Engineer: The target is a DUF402 domain-containing protein from Corynebacterium: MADLHPVKEETFAISEMTNIDPKGFTREVDIYRVIPTPRGDVLYMARTTPGHPRFHYLESWLIPHLAIRVNKFHFFEGISPTQDLYIDIALIDNSDADVWHTKDIYIDVVTHHGSRIQMLDLDELGEAISAGVVALDDVHAGLTSAQRVMDGIYLHGSARMWLEQEGVQLHSEVK
The starting design is a 75-residue minibinder: SINLTGDDVVNNPERKATAQRLMLELYDAEPSKWSDIVAGLSDEELQILKAFYLKYQHYMNLPDAMSDFLDELVQ

Here is the predicted structure of the unmutated complex.
Amino acid sequence: MADLHPVKEETFAISEMTNIDPKGFTREVDIYRVIPTPRGDVLYMARTTPGHPRFHYLESWLIPHLAIRVNKFHFFEGISPTQDLYIDIALIDNSDADVWHTKDIYIDVVTHHGSRIQMLDLDELGEAISAGVVALDDVHAGLTSAQRVMDGIYLHGSARMWLEQEGVQLHSEVK
Amino acid sequence: SINLTGDDVVNNPERKATAQRLMLELYDAEPSKWSDIVAGLSDEELQILKAFYLKYQHYMNLPDAMSDFLDELVQ
Repeated sequence: MADLHPVKEETFAISEMTNIDPKGFTREVDIYRVIPTPRGDVLYMARTTPGHPRFHYLESWLIPHLAIRVNKFHFFEGISPTQDLYIDIALIDNSDADVWHTKDIYIDVVTHHGSRIQMLDLDELGEAISAGVVALDDVHAGLTSAQRVMDGIYLHGSARMWLEQEGVQLHSEVK
Repeated sequence: SINLTGDDVVNNPERKATAQRLMLELYDAEPSKWSDIVAGLSDEELQILKAFYLKYQHYMNLPDAMSDFLDELVQ
């Protein structure tokens, strides 16, 4: 029986070039870029991941109007992961243009090279609901987002093709 | 017992390679095997792993179960 975690929140302080993790620790960020789209702003973030055994760099696209954070991890040379994108279902508050906030709603969607898709941690969300540690409005928004992600990927053949249809291009600024 | 800092690990190429290897071994293993892996470490290897984790724990983006295990280990 794994311990049930509270809803994880992160902060993205654009002018300060920092990201604050769910435990309140500050990380340095190499790049922030606010990308305007017809449906809303998207925040791009890039930072190192020192100490991680499999990858050394993280790029994220925070997409408030889709309620997702799309992550691309850059793996060390010689590692051949099947993983492509790691999509967090997350409520994103950008009402302050300089300081964005995320609330992770447990559910993740992982895309793999070769078309395989995994949805993860629905069971953990179910436990969070039963324990009353997540607000029902947040559950509704998170489930709505998860449905949209799965439908979009299924209908368009890949996450990248779906996101391009939504007006979001995942342009890496890291080779 | 050796009392290493994170800098003592990352500034020594042999210790840094050991830390990276140990982190990868834990990462690739099933969570049920983590205690056995740690129990098999030498005193020096254990100190290297702990110091490395303490230095980088906030930057790594590890899975929650692994972070919880390592947090307990360094207590």
Where do they meet?

Analyst: Binder helices 2 and 4 gather around the target's P50 to F55 loop, with helix 4 also reaching strand residues F25, R27 and R47. Helix 5 forms salt bridges to the target's K8 and K23. All structures and outcomes here are computed, and none is measured.

Engineer: Taking that design as the template, what does Y27->H do?

Analyst: The modelled interface deteriorates. Either ring in this helix 2 position lies against the target's H52, P53 and R54, but the smaller, more polar histidine probably covers them less well.

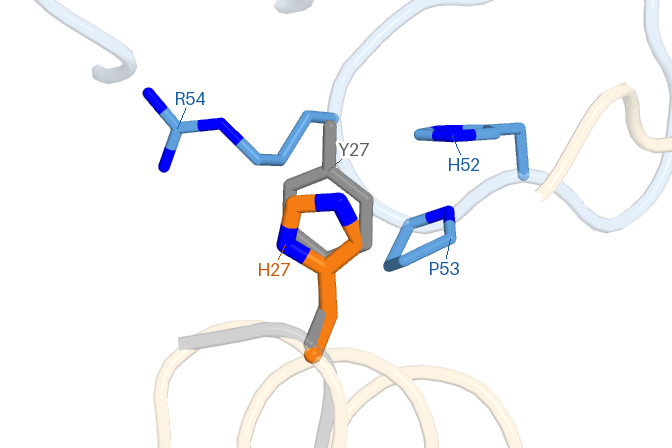
Y27->H beside target H52, P53 and R54, with the old side chain gray, the new one orange and target residues blue. Throughout, dashed lines are the polar contacts of just the one model drawn; the discussion ignores those that don't recur across predictions.

Engineer: And M23->F, on the same helix?

Analyst: It scores below the template. Methionine rests on the target's P53, while phenylalanine cannot be placed reliably. A rigid ring may fit poorly where a flexible chain adapts.

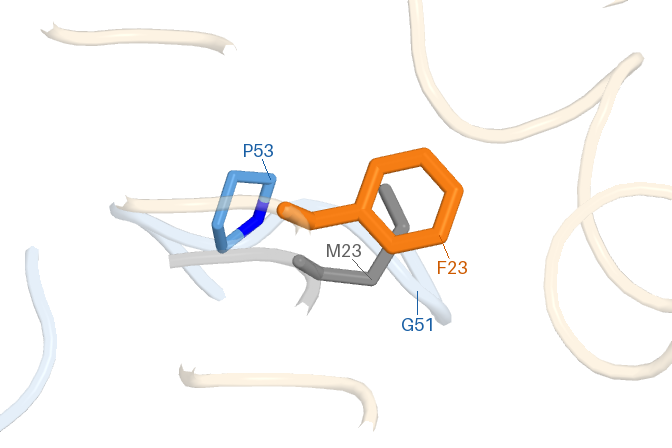
M23->F with target G51 and P53.

Engineer: What about M60->S in helix 4?

Analyst: Computed binding is about level, so methionine stays. Serine still touches the target's G51 and H52, suggesting that length is not essential here. Elsewhere, binder D64 loses contact with target H5 and moves away from the like-charged E124.

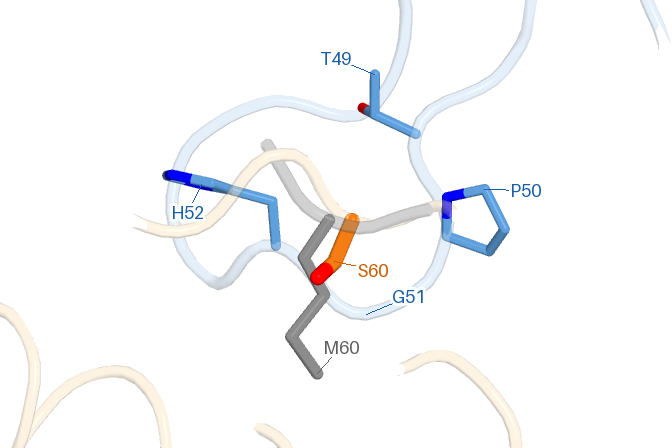
M60->S with target T49, P50, G51 and H52.

Engineer: How does A65->S fare?

Analyst: It brings a large predicted gain and becomes the template. Neither residue at this helix 5 position has a lasting contact with the target, and binder D64 loses its contact with target H5. The contacts don't explain the gain.

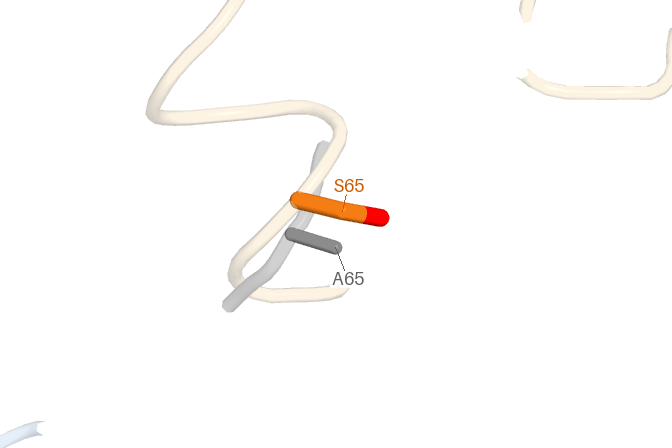
A65->S, with no target residue near enough to draw.

Engineer: What happens with N61->Q, in the loop after helix 4?

Analyst: The modelled interface improves, and the change is carried forward. Asparagine touches the target's F55, whereas glutamine reaches F73 as well. Its extra methylene plausibly lets a neutral amide lie against more of this aromatic patch.

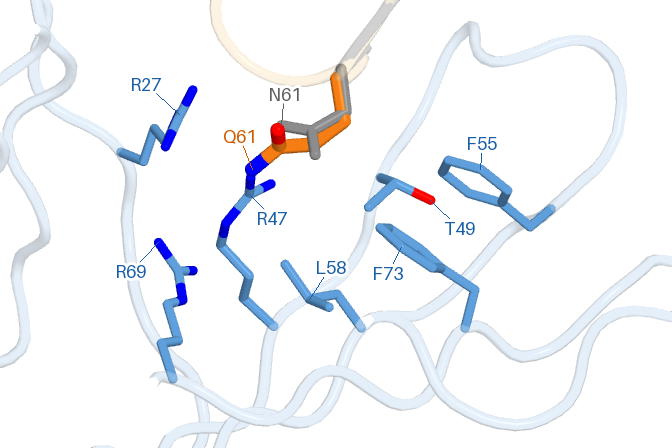
N61->Q among target R27, R47, T49, F55, L58, R69 and F73.

Engineer: And K50->Q in helix 4?

Analyst: The prediction hardly moves, and lysine stays. Neither side chain steadily engages the target, which may be why the charge matters little.

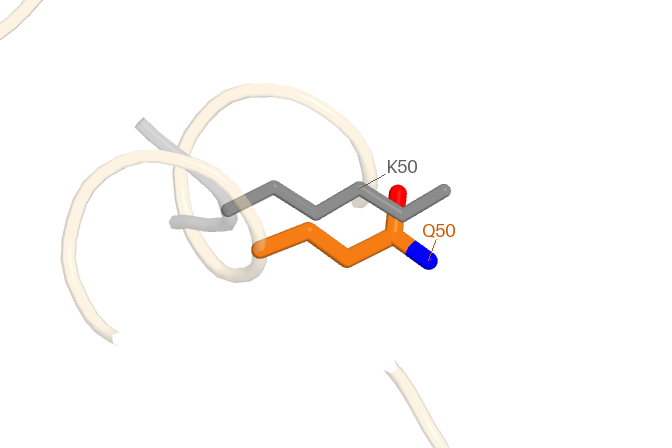
K50->Q, with no target residue within drawing range.

Engineer: What does Y59->E do on that helix?

Analyst: Computed binding goes up, so it joins S65 and Q61 in the template. Glutamate gives up tyrosine's packing against target R27 but keeps the P50 contact and the backbone hydrogen bond to R47. Binder H58 also gains a hydrogen bond to target D21. That bond may contribute, as may an acid near the target's arginines, though no salt bridge appears.

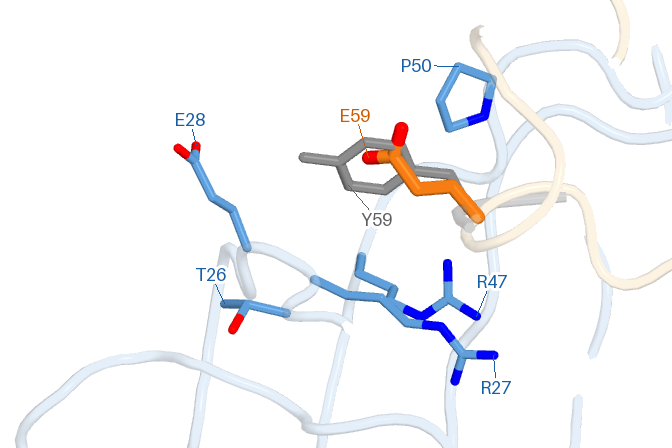
Y59->E with target T26, R27, E28, R47 and P50.

Engineer: How about L62->F, in the binder's loop?

Analyst: It scores far below the template. Leucine only grazes the target's H52 and P53, while phenylalanine presses against both. More contact need not mean a better fit, and the ring may crowd the target loop.

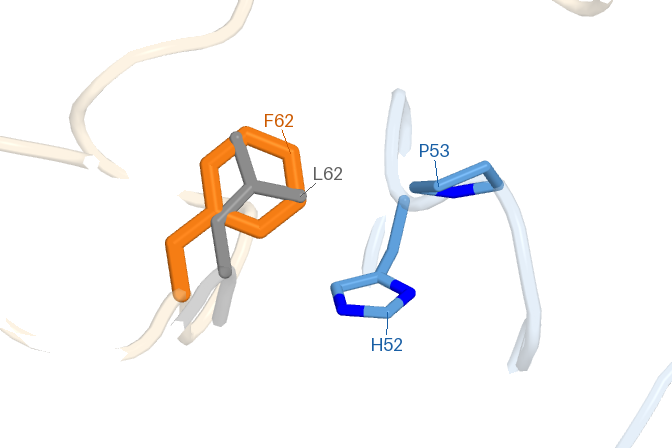
L62->F beside target H52 and P53.

Engineer: What comes of H58->M in helix 4?

Analyst: A large predicted loss. Methionine preserves the packing on target F25 and the backbone hydrogen bond to R27, but cannot replace histidine's hydrogen bond to D21. That missing polar partner is a likely cause.

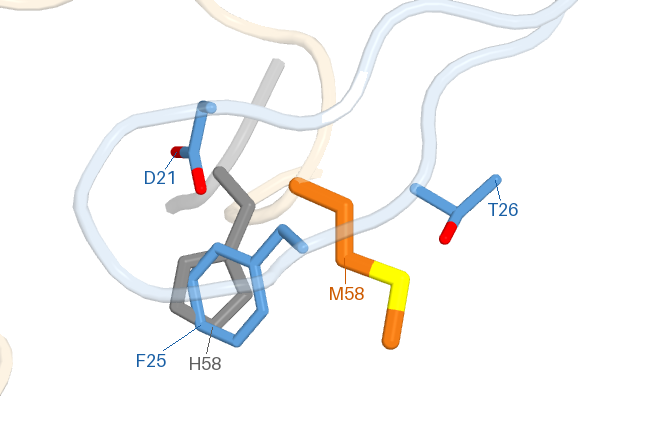
H58->M with target D21, F25 and T26.

Engineer: And M60->Q?

Analyst: Computed binding drops sharply. In this template methionine touches only target G51. Glutamine adds H52, which binder L62 now also packs against. Since serine is tolerated in an earlier template, polarity alone is an unlikely explanation, and the longer amide may sit badly against the loop.

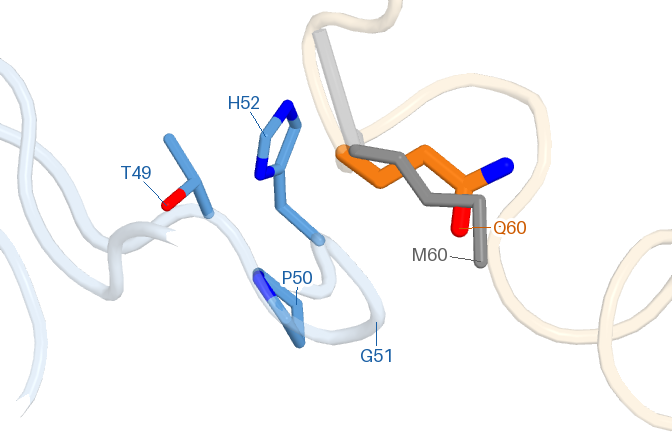
M60->Q with target T49, P50, G51 and H52.

Engineer: What about H58->P?

Analyst: It is expected to hurt. Like methionine, proline keeps the target F25 contact and the R27 backbone bond while losing the bond to D21. Both results point to a role for histidine's polar ring, though the contacts don't show why proline costs less.

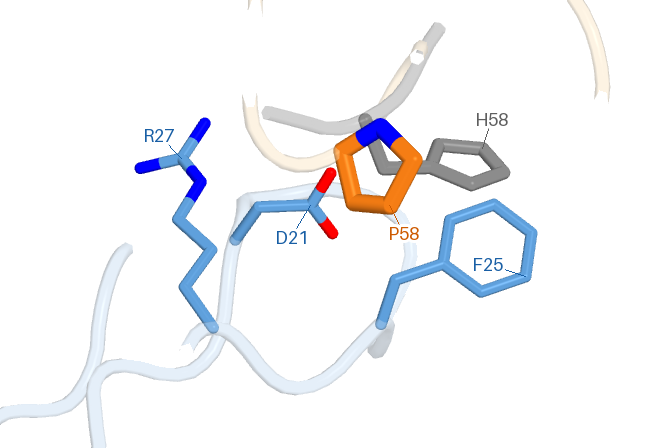
H58->P with target D21, F25 and R27.

Engineer: How does F52->S in helix 4 compare?

Analyst: The modelled interface deteriorates. Phenylalanine covers the target's G51, where the lack of a side chain lets a ring approach the backbone. Serine makes no stable contact, and the bond from binder H58 to target D21 also disappears. Either loss could contribute.

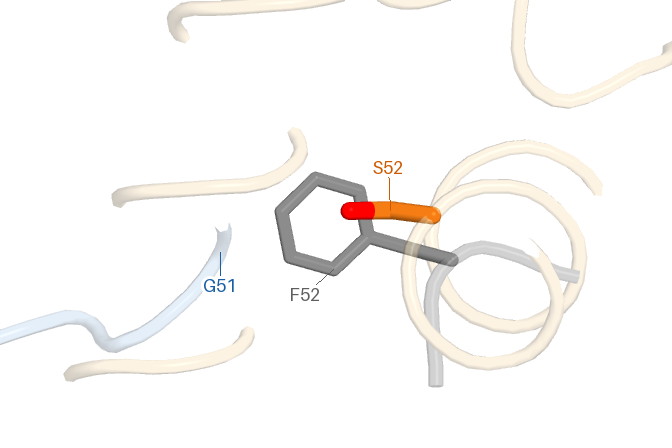
F52->S near target G51.

Engineer: And L24->M in helix 2?

Analyst: It scores about the same, so leucine remains. Both lie against the target's P53 and R54, apparently supplying comparable nonpolar surface.

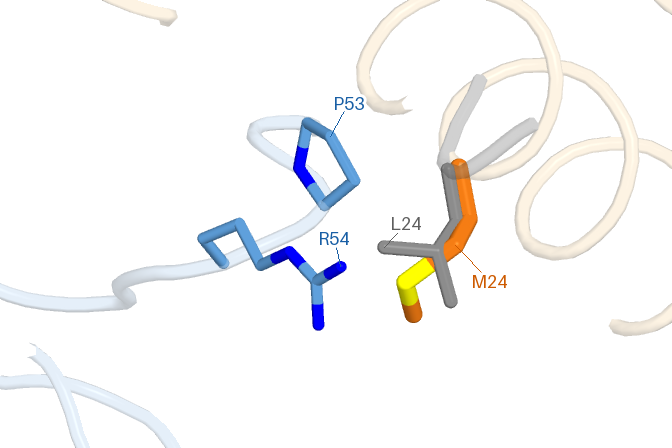
L24->M beside target P53 and R54.

Engineer: What does Y56->R do in helix 4?

Analyst: The modelled interface deteriorates greatly. Arginine touches the target's P50 and G51, just as tyrosine does. A flat aromatic ring probably suits that proline and exposed backbone better than a flexible, charged chain.

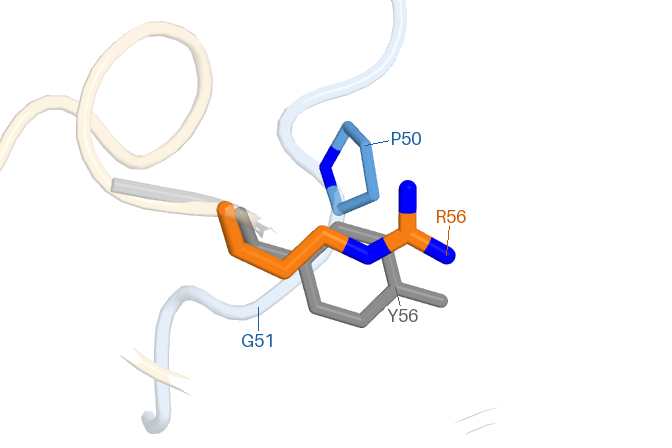
Y56->R beside target P50 and G51.

Engineer: And Q61->K?

Analyst: That is a predicted loss. Glutamine in this template contacts the target's F55, L58 and F73. Lysine keeps those contacts but puts a positive charge near target R69, so repulsion is the likely cost.

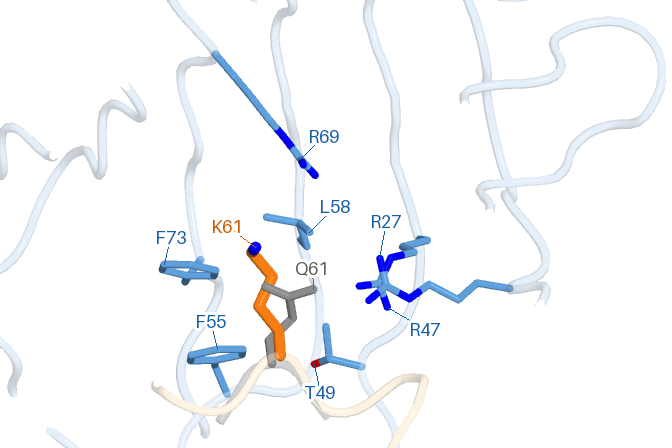
Q61->K among target R27, R47, T49, F55, L58, R69 and F73.

Engineer: Which design comes out best overall?

Analyst: The template carrying Y59->E/N61->Q/A65->S. It scores far above the start, with a confidently predicted interface. Its sequence is: SINLTGDDVVNNPERKATAQRLMLELYDAEPSKWSDIVAGLSDEELQILKAFYLKYQHEMQLPDSMSDFLDELVQ

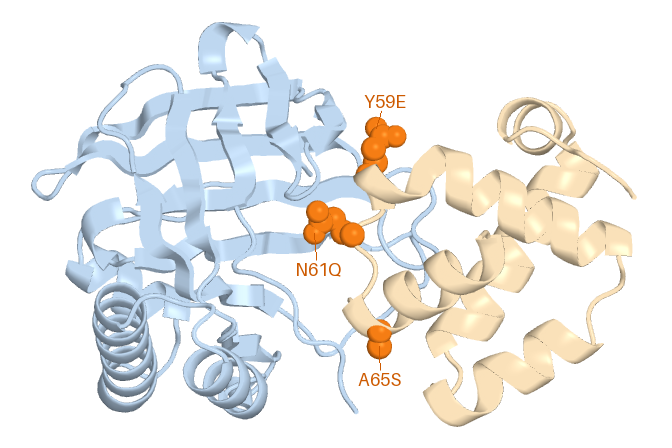
The final complex, with the target pale blue, the binder pale orange and side chains that differ from the start as orange spheres.

Engineer: What does this target want from a binder?

Analyst: The predictions favor aromatic and nonpolar cover for the target's P50 to R54 stretch, supplied by binder Y27, F52 and Y56, with flexible M23 and either leucine or methionine at 24. They favor binder H58 for bonding to target D21, glutamate over tyrosine at 59, and neutral Q61 against the target's aromatic patch. Serine is preferred at binder 65 for reasons that remain unclear. Salt bridges from binder D28, D64 and D71 to target R54, K8 and K23 persist, though no candidate changes those acids.

On the binder, the predictions argue against phenylalanine at 23 or 62, histidine at 27, serine at 52, glutamine at 60, losing histidine at 58, and positive charge at 56 or 61.